Q: The target is a probable inactive acireductone dioxygenase from Rhabditida: MVQIWVTEPYPCGDPRLPHHIFPPKMITPDELTKRTGTLYWKLDTLDQIALSKRITMMKLERKFTREDIYTLDAATTANFSDKIDELFEEATNVDDQARMIIEGSAYFDVEDKKGDWVRILCEYGDLILIPANVNHRFTTTPKNFVKIRRFFKTDEAC

The starting minibinder is: QNAAMDRMAKAILKEIMKVMAELEAVDKQAGSGGDEEERKRQRRRLKRILRRLMRYLRRVLARLSQ

Where do they meet?

A: All structures and binding outcomes here come from computation, not measurement. The binder's first helix lies against the target's loop around Y10 and C12. Its second helix reaches that loop too, and lines up arginines along an acidic target stretch from D82 to E90.

Q: Starting with that design as the current lead, what does the binder change Y56V do?

A: Y56 rests against target Y10 and P11. Valine is predicted to impair binding severely, and the mutant cannot be placed reliably. The short side chain probably fails to reach those rings.

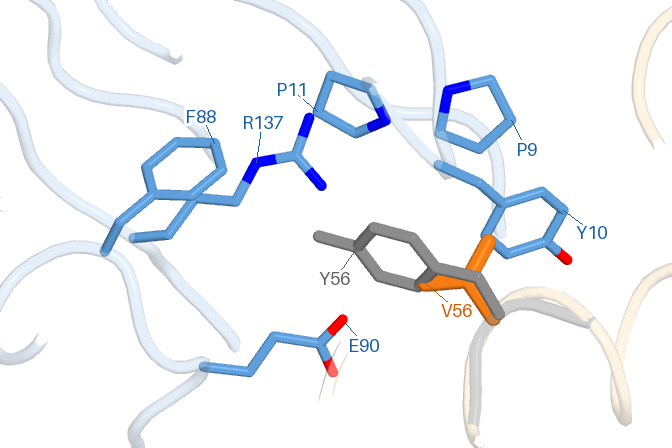
Y56V overlaid on the earlier pose near target Y10 and P11, with the old side chain gray, the new orange and target residues blue. Dashes in these pictures mark polar contacts in a single prediction; the description keeps to bonds found in a majority of the models.

Q: What about E38D with R59Q?

A: E38 grazes target N79, while R59 lies against target Y10 and forms a salt bridge with E90. Predicted binding is about the same, so the lead stays. D38 makes no lasting contact and Q59 still meets Y10, suggesting the bridge is dispensable.

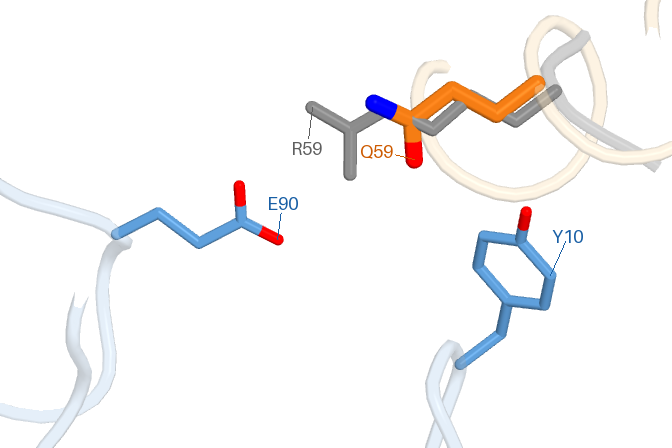
R59Q beside target Y10 and E90.

Q: And Y56W with R63K?

A: Y56 sits on target Y10 and P11; R63 only brushes Y10. The calculation favors this mutant, which becomes the current lead. W56 keeps the old contacts, reaches target F88 and hydrogen-bonds to E90, while binder I12 gains Y10. K63 remains peripheral, so the larger ring is the likelier cause, though it is not tested alone.

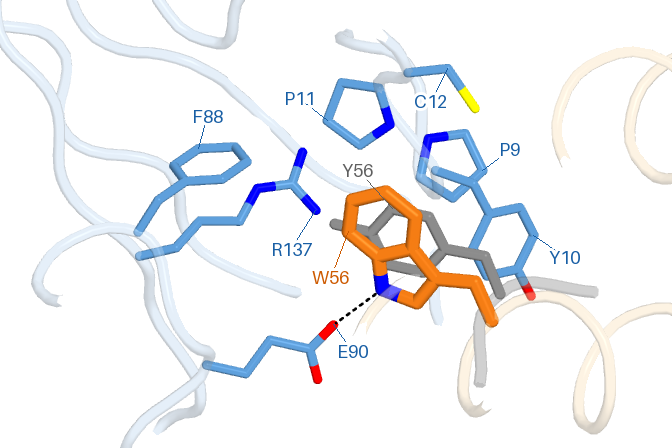
Y56W among target Y10, P11, F88 and E90.

Q: How does A11R with R52F fare?

A: A11 skims target C12. R52 hydrogen-bonds to the backbone of target D85 and forms a salt bridge with E89. The pair is strongly disfavored by the calculation, with no dependable pose. Phenylalanine can make neither polar link, a plausible cause, though A11R could contribute.

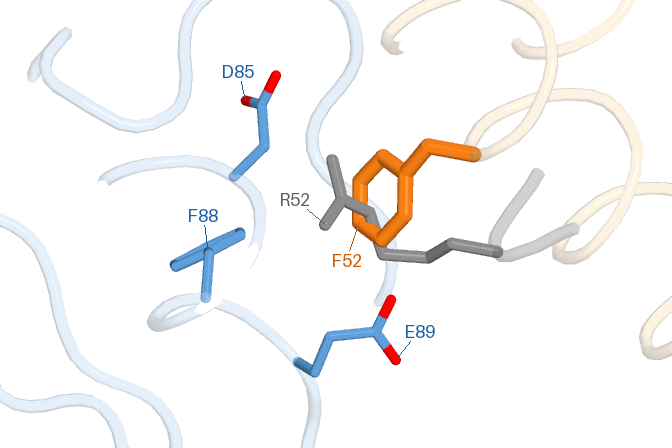
R52F near target D85, F88 and E89.

Q: What happens with E15Q and R59P?

A: E15 touches target C12, and R59 contacts target Y10 and E90. This mutant is predicted to impair binding greatly. Q15 keeps C12, P59 keeps Y10, and binder W56 gains C12. Losing the E90 bridge was tolerated with glutamine, so I suspect proline, which lacks a backbone NH, distorts the helix.

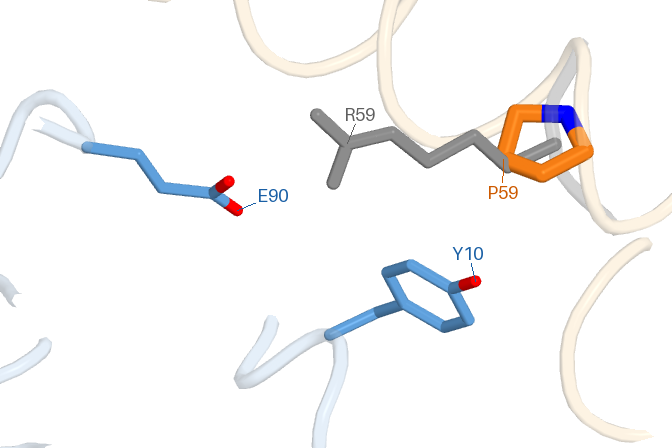
R59P beside target Y10 and E90.

Q: And R45K together with R52Y?

A: R45 lies along target S81, D82 and D85, pairing with the charge of D85; R52 holds the D85 backbone and E89. The calculation strongly disfavors the mutant and finds no trustworthy pose. Lysine keeps the charge but not arginine's broad hydrogen-bonding head, and tyrosine keeps neither, so either change could be responsible.

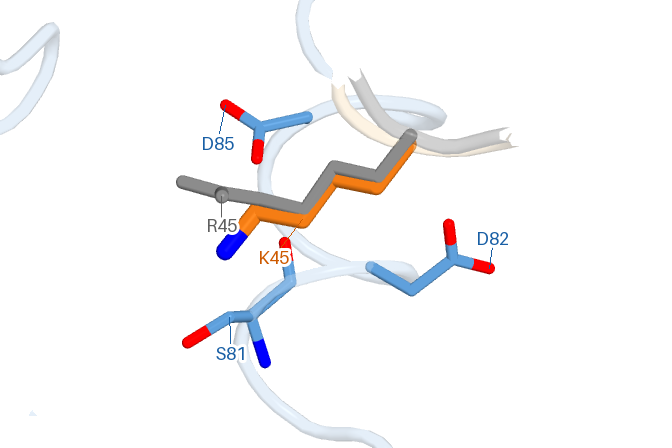
R45K overlaid on the earlier pose near target S81, D82 and D85.

Q: What about E15I with R52H?

A: E15 meets target C12, and R52 links target D85 and E89. Predicted binding is heavily impaired, and the placement is uncertain. Histidine is shorter than arginine and mostly uncharged, so it probably cannot span those partners. The share of E15I is unknown.

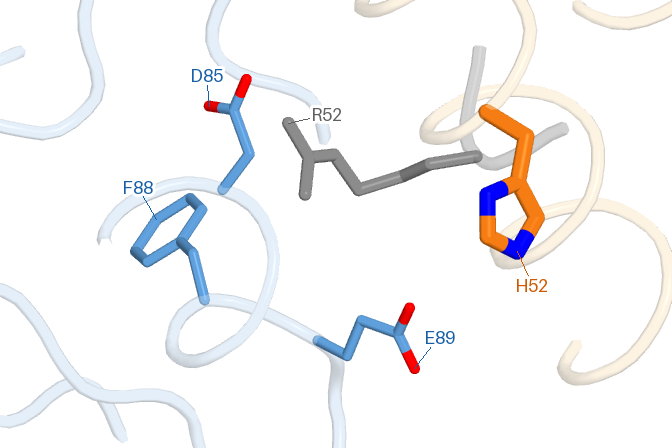
R52H near target D85, F88 and E89.

Q: Suppose R52H comes with E38R instead?

A: E38 has no stable contact, while R52 has its links to target D85 and E89. This too is strongly disfavored, without a credible pose. Losing R52 is the common thread across different partner changes, which points to that arginine as an anchor.

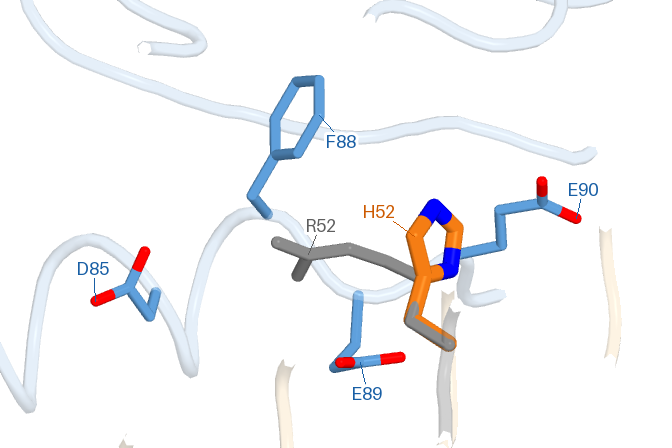
R52H overlaid on the earlier pose near target D85 and E89.

Q: What does W56E do alone?

A: W56 touches target Y10, P11 and F88 and hydrogen-bonds to E90. Glutamate is predicted to impair binding drastically, leaving no reliable complex. It removes the ring and puts negative charge near E90, both likely costs.

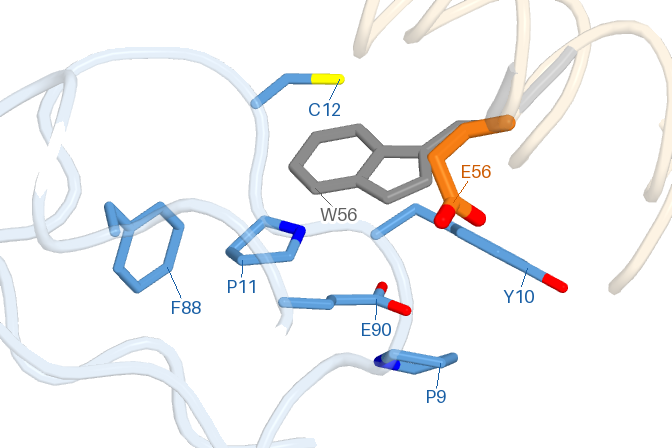
W56E overlaid on the earlier pose near target Y10, P11, F88 and E90.

Q: And R48Y with W56V?

A: R48 forms a salt bridge with target D82 and lies against E86 and E89; W56 sits among target Y10, P11 and F88. The calculation disfavors the pair by a wide margin and cannot settle on a pose. Valine at 56 was already costly alone, so this says little about R48Y.

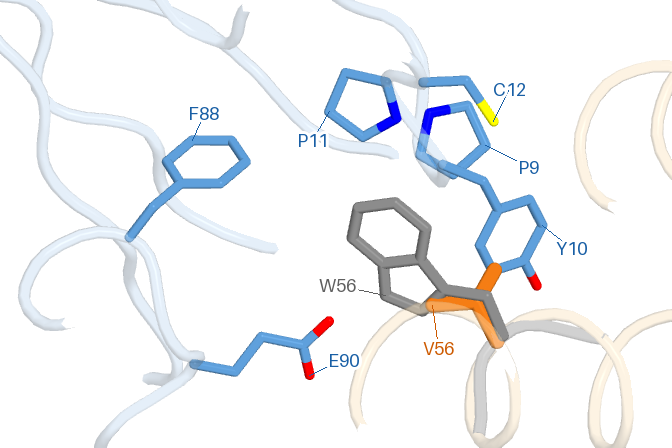
W56V overlaid on the earlier pose near target Y10, P11 and F88.

Q: What about M8Y?

A: M8 leans on target P9 and Y10. Tyrosine is predicted to improve binding, and this mutant becomes the current lead. Its partners are unchanged, so the gain may come from a flat, rigid ring fitting proline and tyrosine better than flexible methionine does.

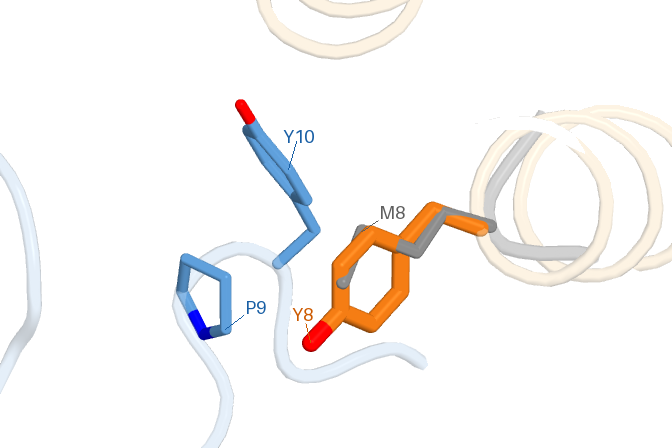
M8Y against target P9 and Y10.

Q: How about A9K with L53Y?

A: A9 makes no consistent contact, and L53 just reaches target C12. The pair is favored by the calculation and carried forward as the current lead. Y53 rests on C12 and hydrogen-bonds to the backbone of target G13. Binder M5, Y8 and A11 also gain contact with target Y10, E8 and C12, respectively. K9 stays off the interface, so Y53 probably matters more, although neither is isolated.

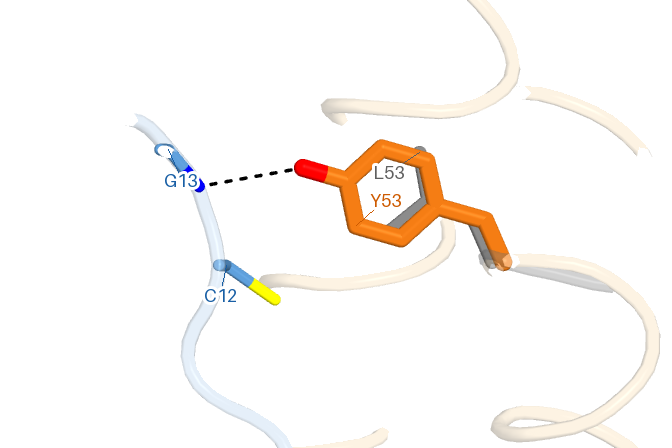
L53Y beside target C12 and G13.

Q: What does R41A do?

A: R41 hydrogen-bonds to target N79 and forms a salt bridge with D82. Predicted binding hardly moves, and the lead stays. A41 loses those contacts, and binder R48 replaces R45 in pairing with D82. Having other arginines nearby may make R41 expendable.

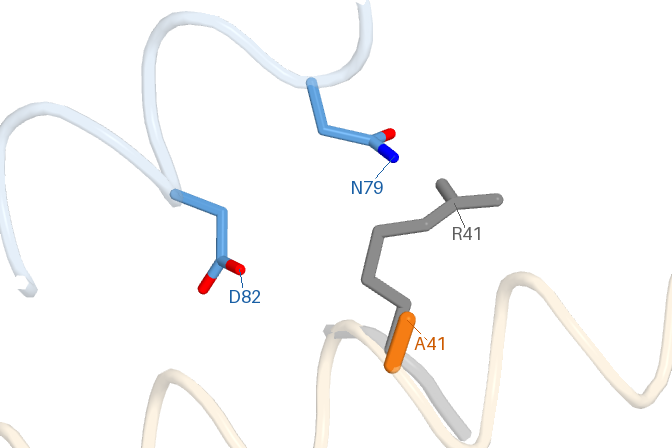
R41A near target N79 and D82.

Q: And M5L?

A: M5 touches target Y10. The calculation has no real preference, so methionine stays. L5 has no persistent contact, suggesting this spot near the helix's start contributes little.

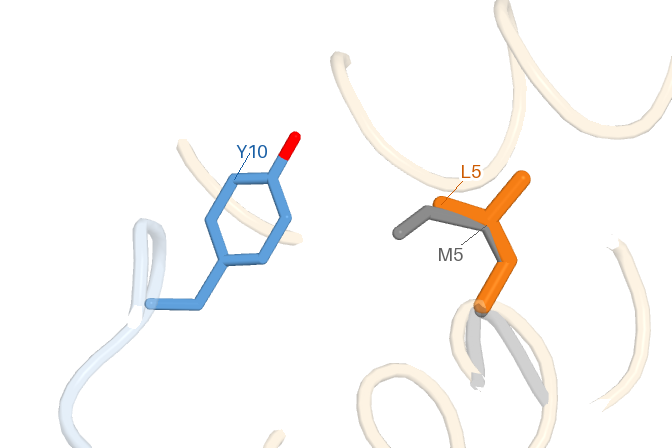
M5L near target Y10.

Q: What if A11R joins R41A?

A: A11 now sits against target C12, and R41 engages target N79 and D82. The mutant is neither favored nor disfavored, and is not kept. R11 forms a salt bridge with target E8, A41 loses contact, and binder R48 again takes D82 from R45. Since A11R is tolerated here, R52F looks the likelier cause of the earlier loss.

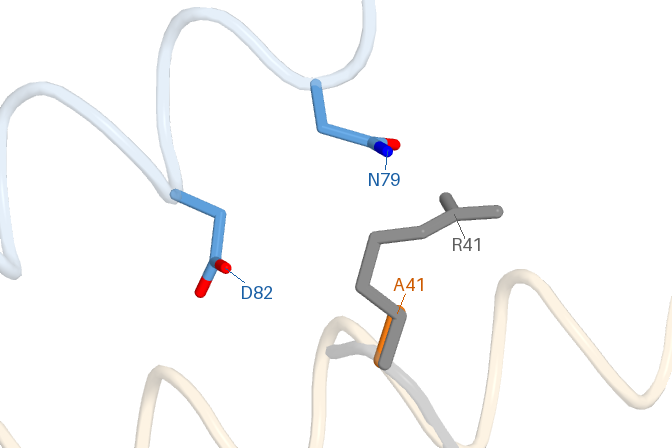
R41A near target N79 and D82.

Q: And A11R with I49V?

A: A11 contacts target C12, and I49 contacts target D85. Binding is predicted to be essentially unchanged, so the lead stands. R11 pairs with target E8 and V49 still reaches D85, but binder I12 loses C12 and R41 loses its D82 bridge. Gains and losses may cancel.

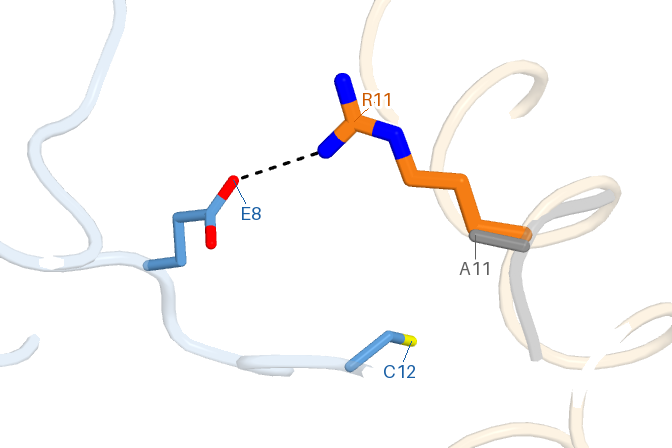
A11R beside target E8 and C12.

Q: What about Y8E with R59D?

A: Binder Y8 covers target E8, P9 and Y10; R59 meets target Y10 and E90. Together the changes are predicted to impair binding sharply, with no convincing pose. A ring is lost, and new acids would face target E8 and E90. Repulsion is plausible, but the two effects cannot be separated.

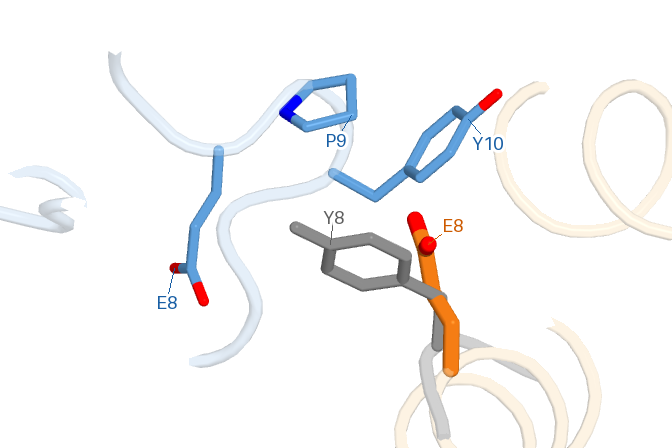
Y8E overlaid on the earlier pose near target E8, P9 and Y10.

Q: And R55K with R59S?

A: R55 forms a salt bridge with target E89, while R59 bridges to target E90 and touches Y10. The calculation rates the mutant about level with the lead, which stays. K55 pairs with E90 instead, and S59 touches and hydrogen-bonds to Y10. This edge seems able to trade one polar contact for another.

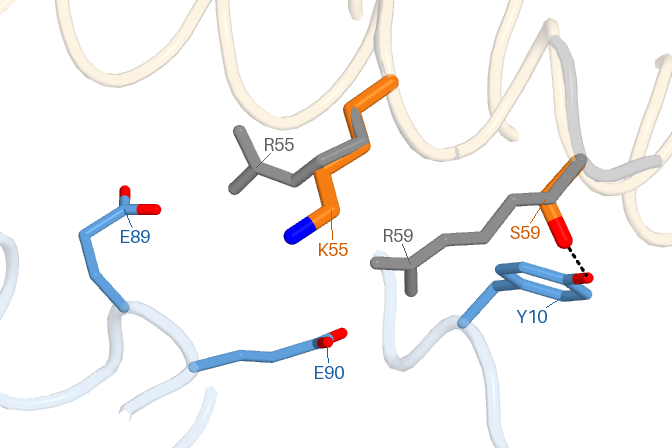
R55K and R59S near target Y10, E89 and E90.

Q: Which design comes out best overall?

A: The one carrying M8Y, A9K, L53Y, Y56W and R63K: QNAAMDRYKKAILKEIMKVMAELEAVDKQAGSGGDEEERKRQRRRLKRILRRYMRWLRRVLAKLSQ

It is predicted to bind far better than the start, with a confidently modelled interface.

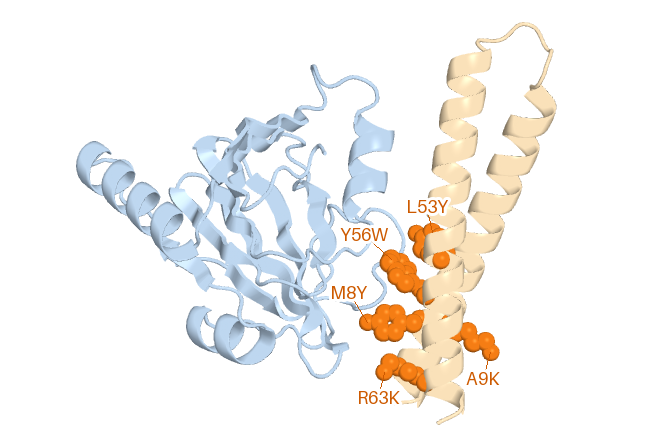
The final complex, with the target pale blue, the binder pale orange and the changed side chains as orange spheres.

Q: So what does this target want from a binder?

A: The predictions favor aromatic side chains around the target's loop: tyrosine at binder position 8 against P9 and Y10, tryptophan at 56 against Y10, P11 and F88, and probably tyrosine at 53 against C12 and G13. Along the acidic stretch they favor arginine at 52, holding the D85 backbone and E89, although it was only ever replaced alongside another change. R45 is prudent to keep, on weaker evidence.

Binder positions 5, 11, 38, 41, 49 and 55 tolerate some variation, and 59 accepts glutamine or serine. The calculation argues against valine or glutamate at 56 and, less directly, against rings at 52, proline at 59, and acids at 8 or 59 facing the target's own acids.